The starting design was a 92-residue minibinder that lay with two helices against its target, a bacterial T9SS C-terminal target domain-containing protein. Every structure here was predicted, and every statement about binding was inferred from those models rather than measured.

Target sequence: MKYGDEATGINPVVAAPVSAIHISVSGKMITAEGCKQLALYSLDGKKLAASQNATIMAPTTGVFIIVADGKKIKMVIR

Starting binder sequence: SNAGMSAAERAMAVSIFRAVLLDMIEDFGAGEIDLAAKEARGLLRVFKRNRRETLPIVKKEAGKLRRIRDRTKDKSIKRFASYLLAAVEANQ

Computed backbone of the complex, before any changes:
Amino acid sequence: MKYGDEATGINPVVAAPVSAIHISVSGKMITAEGCKQLALYSLDGKKLAASQNATIMAPTTGVFIIVADGKKIKMVIR
Amino acid sequence: SNAGMSAAERAMAVSIFRAVLLDMIEDFGAGEIDLAAKEARGLLRVFKRNRRETLPIVKKEAGKLRRIRDRTKDKSIKRFASYLLAAVEANQ
């Protein structure tokens, strides 16, 4: 990938305890390890999918927002 | 009409608007024009539905939005920035 693949979230930094949430994408499959709740939103704020099993599927390609235990991460799905 | 968004859904949409607006501005500055245009189209829809709640967020970024409006050749981005800035001016 030519661009940074990391979402708009924050890289872990040793300043305070943070949950280690690891986001990976394979096609339209989004996996977020280290979180209890995972949801996918459109840019207009509509909830498209939710999972307690760390995996959700984007319905199409496009730009989405992942909410993982309250943290918002932009995700571009090709 | 009144079967629209719940308060919780609105709060989430506004929170997403804030995050995506900052991302759109950054993406535009990085030359990611197609991505910024897609973000702008989604942001415009959320703004129109939640003008009262999103207007303060737009006011905070108005300077950057003016620069974008004046520099962009993309019609979606120009329409977006112009619409939001007109709202800011009308509510000063």
């Amino acid at each position: 990938m030519k661009y940074g693949d990391e979402a708009t979230g924050i890289n872990p930094v040793v300043a305070a305890p943070v949950s280690a949430i690891h986001i990976s994408v394979s096609g339209k499959m989004i996996t977020a390890e280290g979180c209890k709740q995972l949801a996918l939103y459109s840019l207009d704020g509509k909830k498209l999918a939710a999972s307690q099993n760390a995996t959700i599927m984007a319905p199409t390609t496009g730009v989405f927002i992942i909410v993982a235990d309250g943290k918002k991460i932009k995700m571009v799905i090709r | 009409s009144n079967a629209g968004m719940s308060a919780a859904e609105r709060a989430m949409a506004v929170s997403i608007f804030r995050a995506v607006l900052l991302d759109m501005i950054e993406d535009f500055g990085a030359g990611e024009i197609d991505l910024a245009a897609k973000e702008a189209r989604g942001l415009l829809r959320v703004f129109k539905r939640n003008r009262r709640e999103t207007l303060p967020i737009v006011k905070k970024e108005a300077g950057k939005l003016r620069r974008i409006r004046d520099r962009t050749k993309d019609k979606s981005i120009k329409r977006f920035a112009s619409y939001l800035l007109a709202a800011v001016e009308a509510n000063q």

On the binder's first helix, Met12, Ile16 and Val20 covered a hydrophobic patch formed by target Tyr41, Leu43 and Ile65, while Ser15, Asp23 and Asp27 met two lysines on a target strand, Lys72 and Lys74. The second helix reached target Val63, Lys74 and the loop carrying Leu43 and Asp44. Each round compared one change to the binder with the baseline, the best design up to that point.

## Round 1: Asp27→Leu

Asp27, on the binder's first helix, formed a salt bridge with target Lys74. Replacing it with leucine decreased predicted affinity. The variant could not be placed reliably on the target, but leucine has no charge to offer a lysine, so the missing ion pair was a plausible cause.

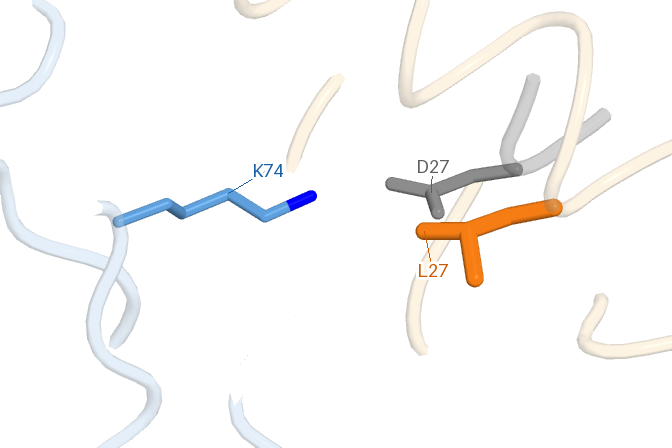
Asp27→Leu beside target Lys74, with the old side chain in gray, the new one in orange and the target in blue. These views use one predicted model apiece and draw its polar contacts as dashes; the text counts only contacts that most of the models share.

## Round 2: Val20→Ser

The binder's Val20 rested against target Leu43 and Ile65. Serine in its place was predicted to impair binding, and the modelled arrangement was uncertain. A small polar side chain probably covered these two hydrophobic residues poorly.

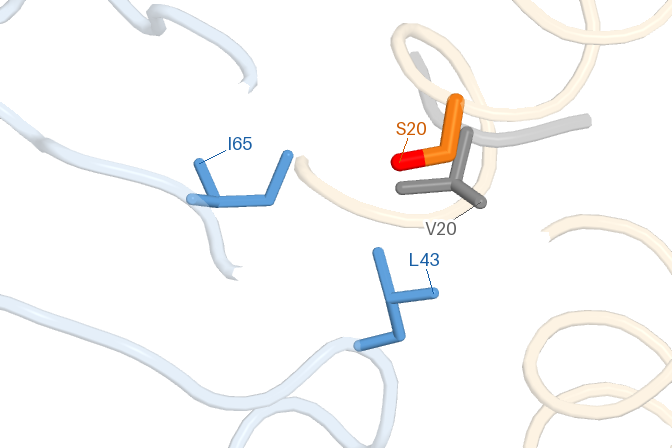
Val20→Ser with target Leu43 and Ile65.

## Round 3: Val20→Trp

The same valine, against target Leu43 and Ile65, was next exchanged for tryptophan. Predicted affinity decreased sharply, and no dependable complex emerged. Taken with serine, this suggested a site that needed a nonpolar group but had little room for a large one.

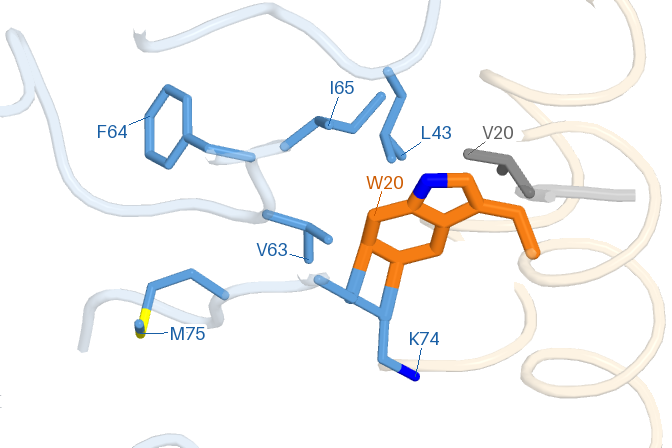
Val20→Trp among target Leu43, Val63, Phe64, Ile65, Lys74 and Met75.

## Round 4: Met12→Leu

Binder Met12 lay against the ring of target Tyr41. The change to leucine was predicted to impair binding and left the binder's position in doubt. Both residues are hydrophobic, but the shorter, branched leucine may have lacked methionine's flexible reach.

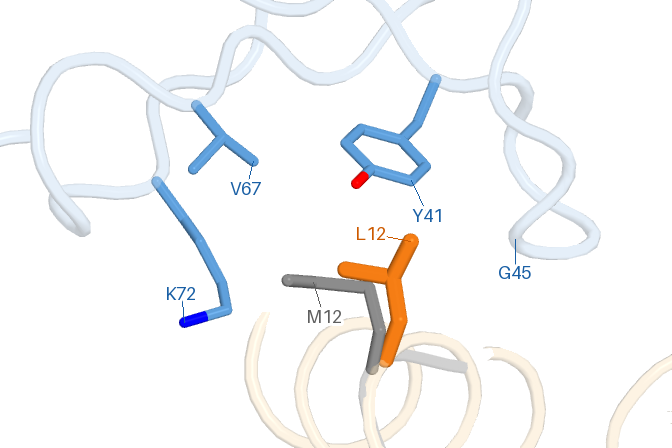
Met12→Leu, overlaid on the earlier design's pose, with target Tyr41, Gly45, Val67 and Lys72.

## Round 5: Leu35→Tyr

On the binder's second helix, Leu35 touched target Val63. With tyrosine there, predicted affinity decreased. No trustworthy placement was available to explain why, although a rigid ring tipped with a hydroxyl may have been awkward beside the valine.

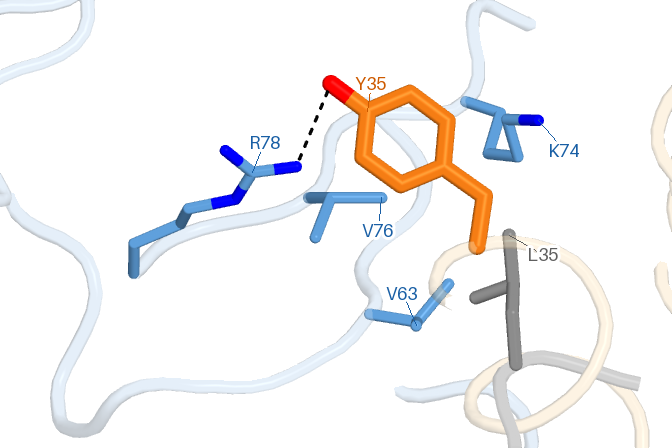
Leu35→Tyr near target Val63, Lys74, Val76 and Arg78.

## Round 6: Glu39→Arg

Binder Glu39, also on the second helix, leaned on target Leu43 and paired with target Lys74. Reversing its charge with arginine was predicted to impair binding severely. The new contacts could not be trusted, but repulsion from the lysine was a likely contributor.

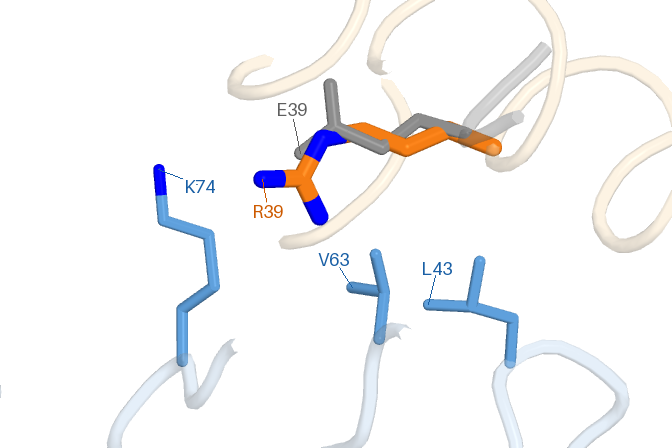
Glu39→Arg with target Leu43, Val63 and Lys74.

## Round 7: Ala19→Phe

Ala19, on the binder's first helix, made no consistent contact with the target. Changing it to phenylalanine greatly increased predicted affinity, and this variant replaced the starting design as the baseline.

The ring packed against target strand residues Ile65, Lys72 and Ile73, while binder Ile16 lost its contact with Ile65. Phenylalanine probably filled space that alanine's methyl group could not reach. A lysine can be part of such a site because the carbon chain below its charged tip is nonpolar.

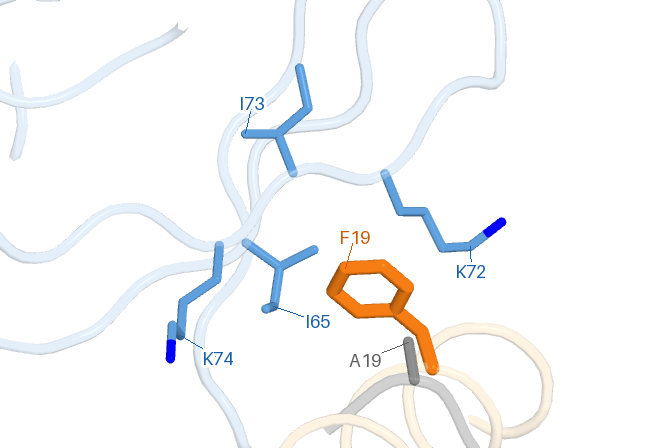
Ala19→Phe with target Ile65, Lys72, Ile73 and Lys74.

## Round 8: Val46→Asn

Val46, on the binder's second helix, sat against Asp44 in the target loop. Asparagine was predicted to improve binding and was carried forward with Phe19.

It kept the Asp44 contact and added a hydrogen bond to the backbone of target Leu43. Elsewhere, binder Ala13, Ile16 and Lys38 picked up contacts with target Gly45, Ile65 and Val63, respectively. A side chain with a polar group probably suited the acidic loop better than valine did.

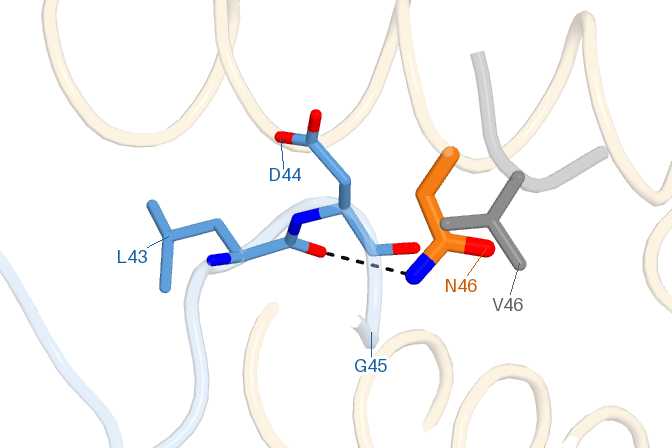
Val46→Asn beside target Leu43, Asp44 and Gly45.

## Round 9: Arg45→His

Binder Arg45 formed a salt bridge with target Asp44. Histidine left predicted affinity about the same, so the baseline kept arginine. The shorter, mostly neutral side chain only grazed Asp44, suggesting that this salt bridge contributed little.

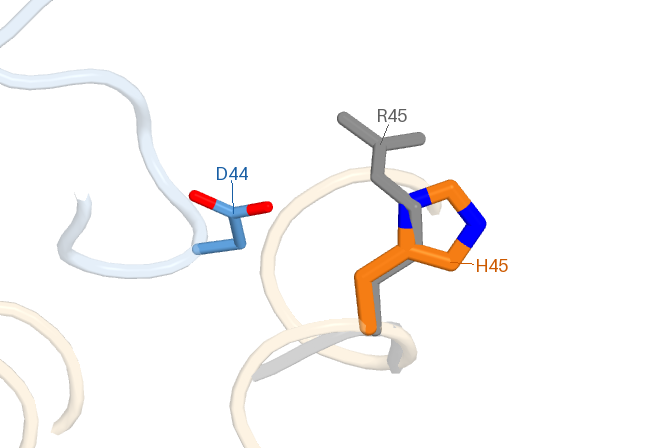
Arg45→His beside target Asp44.

## Round 10: Asn46→Tyr

Binder Asn46 touched target Asp44 and hydrogen-bonded to the backbone of target Leu43. Tyrosine made no appreciable difference to predicted binding and was not retained.

It lay against Asp44 without the hydrogen bond. Binder Glu39 traded its salt bridge with target Lys74 for contact with target Leu43, and binder Lys38 left target Val63. Asparagine's advantage over valine therefore seemed not to require that particular hydrogen bond.

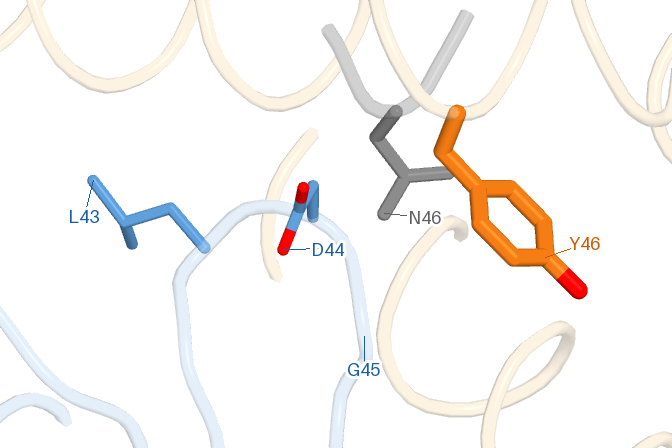
Asn46→Tyr with target Leu43, Asp44 and Gly45.

## Round 11: Leu35→Phe

In this baseline, binder Leu35 only brushed target Val63, Lys74 and Val76. Predicted affinity held steady with phenylalanine, and leucine stayed.

The ring found no lasting contact. Binder Glu39 gained contacts with target Leu43 and Val63 but lost its salt bridge, and binder Lys38 came away from Val63. Position 35 appeared peripheral, and tyrosine's earlier penalty could have reflected either its hydroxyl or the different baseline.

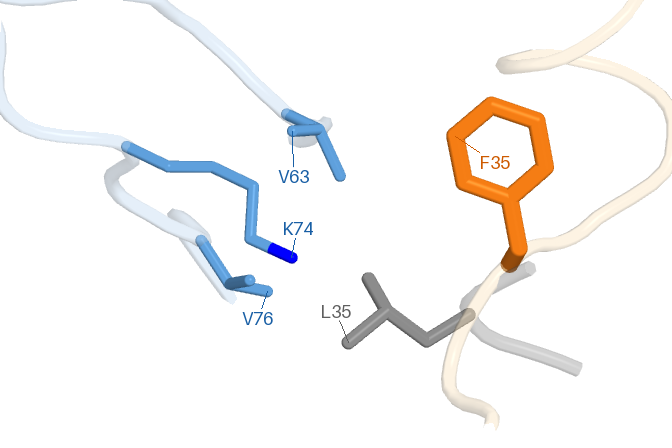
Leu35→Phe near target Val63, Lys74 and Val76.

## Round 12: Asp23→Asn

Asp23, on the binder's first helix, lay against target Lys74 and formed a salt bridge with it. Predicted affinity increased with neutral asparagine, which joined Phe19 and Asn46 in the baseline.

Asn23 hydrogen-bonded to the same lysine. Binder Ile16, Leu35 and Glu39 gained contacts with target Gly45, Val63 and Leu43, respectively, while binder Ala13 and Lys38 lost theirs and Asn46 lost its bond to the Leu43 backbone. With binder Asp27 and Glu39 already near the lysine, a third negative charge may have cost more in repulsion and lost hydration than it returned.

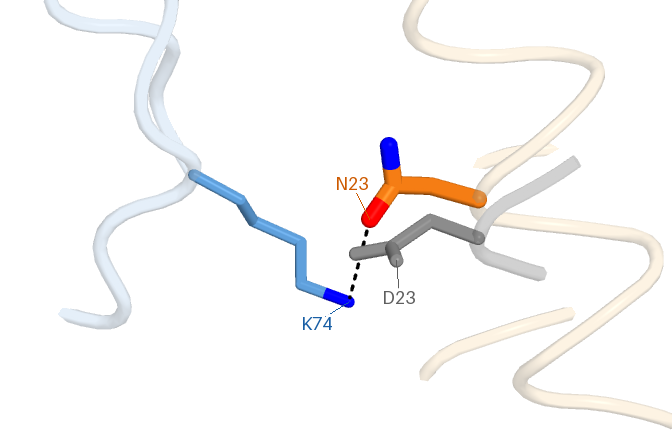
Asp23→Asn beside target Lys74.

## Round 13: Asn23→Trp

Binder Asn23, with its hydrogen bond to target Lys74, was then changed to tryptophan. This was predicted to impair binding.

The indole packed against target Val63 and Lys74, and binder Lys38 and Glu39 gained hydrogen bonds to the target backbone. However, binder Ile16 lost contact with target Gly45 and Lys72, as did binder Leu35 with Val63. The bulky ring may have disturbed more useful packing than it supplied.

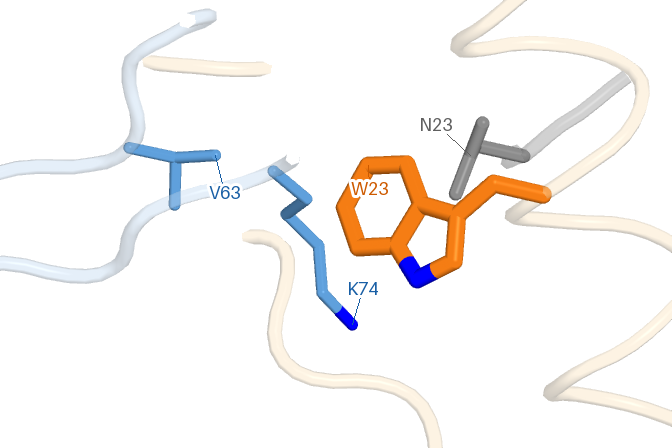
Asn23→Trp with target Val63 and Lys74.

## Round 14: Glu39→Leu

Binder Glu39 touched target Leu43 and formed a salt bridge with target Lys74. Predicted affinity decreased when leucine took its place.

Leucine kept only the Leu43 contact. Despite a few gains elsewhere, binder Asn46 and Arg49 lost hydrogen bonds to the backbone of target Asp44, and binder Ile16 left target Gly45. A purely nonpolar group may have been a poor neighbor for the lysine, or may have shifted the second helix along the loop.

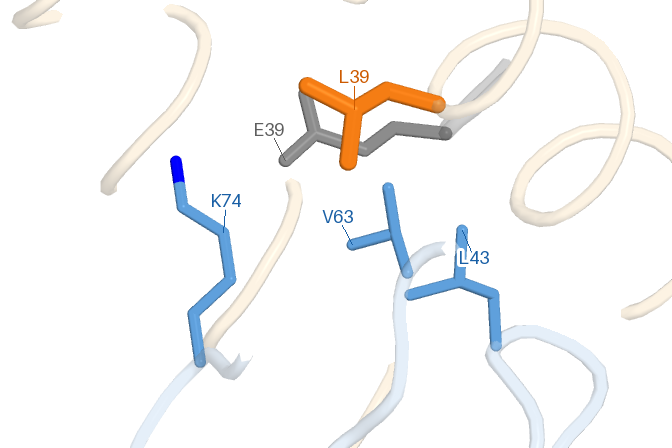
Glu39→Leu with target Leu43, Val63 and Lys74.

## Round 15: Glu39→Gln

The same glutamate, between target Leu43 and Lys74, was changed to glutamine. Predicted binding was essentially unchanged, and glutamate remained. Glutamine kept the Leu43 contact without the salt bridge. Set beside leucine and arginine, it suggested that the position needed polarity without positive charge, and that the ion pair itself was dispensable.

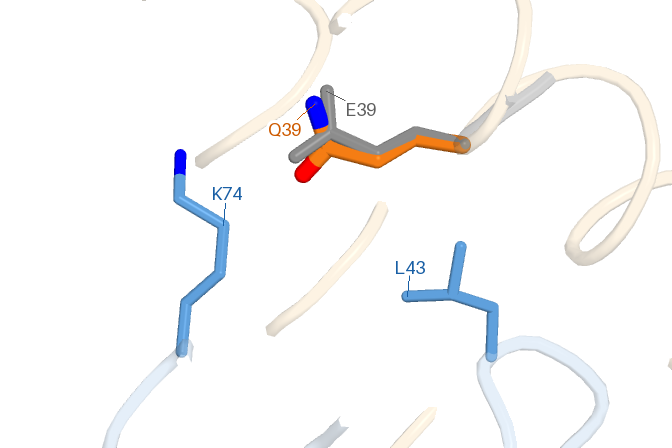
Glu39→Gln with target Leu43 and Lys74.

## Round 16: Ser15→Arg

Binder Ser15 hydrogen-bonded to target Lys72. Arginine had little effect on predicted affinity and was not adopted. It scarcely met the lysine, which also lost its contact with binder Ile16, while binder Ala13 reached target Gly45. The serine's hydrogen bond was probably worth little, as is common where water competes.

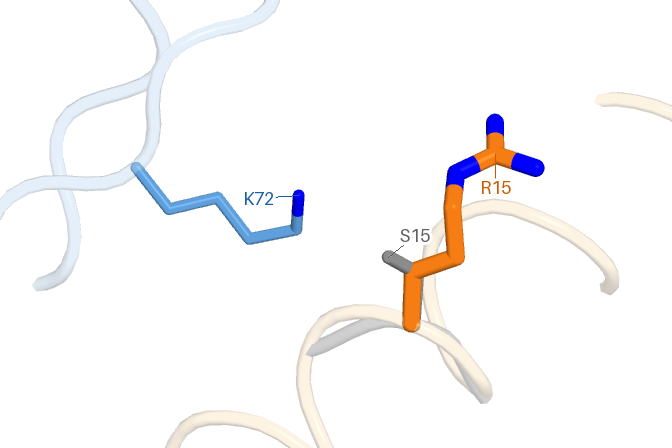
Ser15→Arg beside target Lys72.

## Round 17: Leu35→Met

Binder Leu35 was by now resting on target Val63 again. With methionine, predicted affinity stayed level and the baseline stood. Methionine made the same contact, consistent with its similar size and hydrophobicity. Binder Asn23 lost its hydrogen bond to target Lys74, hinting that the gain in round 12 owed more to removing a charge than to that bond.

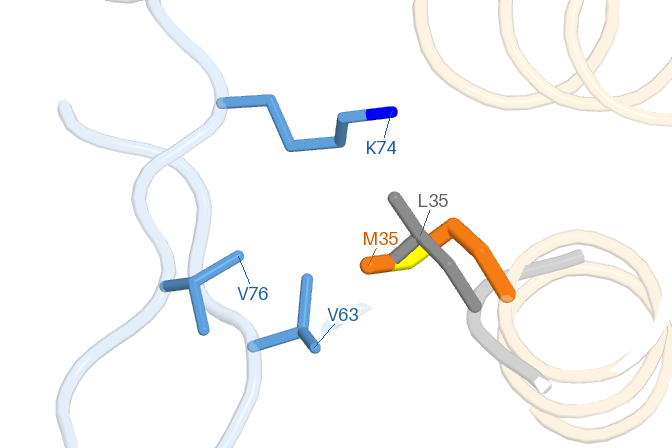
Leu35→Met near target Val63, Lys74 and Val76.

## Round 18: Gly42→Asn

Gly42, on the binder's second helix, made only glancing contact with target Leu43 and Asp44. Asparagine was predicted neither to improve nor to impair binding, so glycine was kept.

The new side chain packed against both loop residues. Binder Lys38 gained contacts with target Leu43 and Val63, while binder Glu39 lost its contact with Leu43. These contacts did not explain why the added packing brought no benefit.

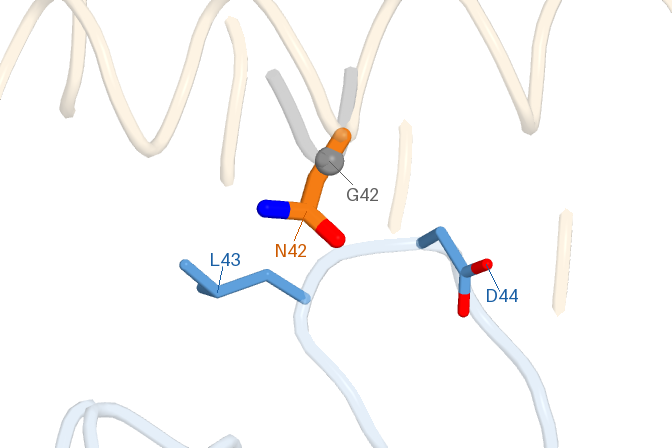
Gly42→Asn beside target Leu43 and Asp44.

## Round 19: Ile16→Leu

Binder Ile16 nestled among target Tyr41, Gly45, Ile65 and Lys72. Its isomer leucine gave about the same predicted affinity, and isoleucine stayed. Leucine touched the same residues, so hydrophobic volume probably mattered more here than the position of the branch.

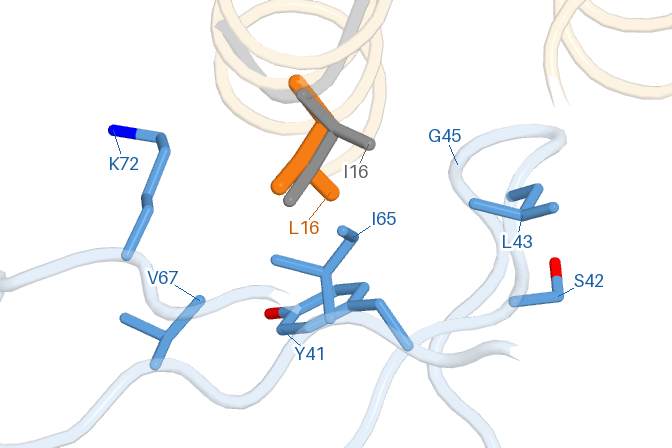
Ile16→Leu among target Tyr41, Ser42, Leu43, Gly45, Ile65, Val67 and Lys72.

## What the predictions favored

The best design overall was the round 12 variant, carrying Ala19→Phe, Asp23→Asn and Val46→Asn. Its predicted affinity was far higher than that of the start, and its interface was modelled with confidence.

Final binder sequence: SNAGMSAAERAMAVSIFRFVLLNMIEDFGAGEIDLAAKEARGLLRNFKRNRRETLPIVKKEAGKLRRIRDRTKDKSIKRFASYLLAAVEANQ

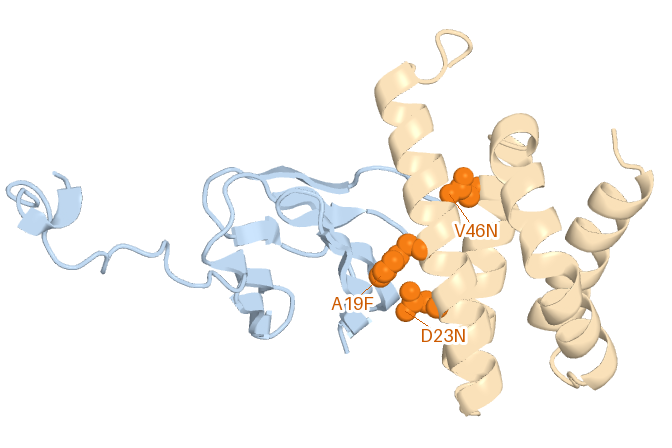
The final complex, with the target in pale blue, the binder in pale orange and side chains that differ from the start as orange spheres.

The predictions favored a first helix with a hydrophobic face over target Tyr41, Leu43 and Ile65. On the binder, this meant phenylalanine at 19, the source of the largest gain, together with compact valine at 20, flexible methionine at 12 and either isoleucine or leucine at 16.

Around that core, they favored polar partners. Target Lys74 was best served by binder aspartate at 27, neutral asparagine at 23 and glutamate or glutamine at 39. The target's Asp44 loop, also contacted by binder Arg49, preferred asparagine or tyrosine to valine at binder position 46. Binder positions 15, 42 and 45 tolerated the one alternative tried at each, and 35 accepted leucine, methionine or phenylalanine.

The binder changes to avoid, according to the predictions, were tryptophan at 20 or 23, serine at 20, leucine at 12, 27 or 39, arginine at 39 beside target Lys74 and, at least in the starting design, tyrosine at 35.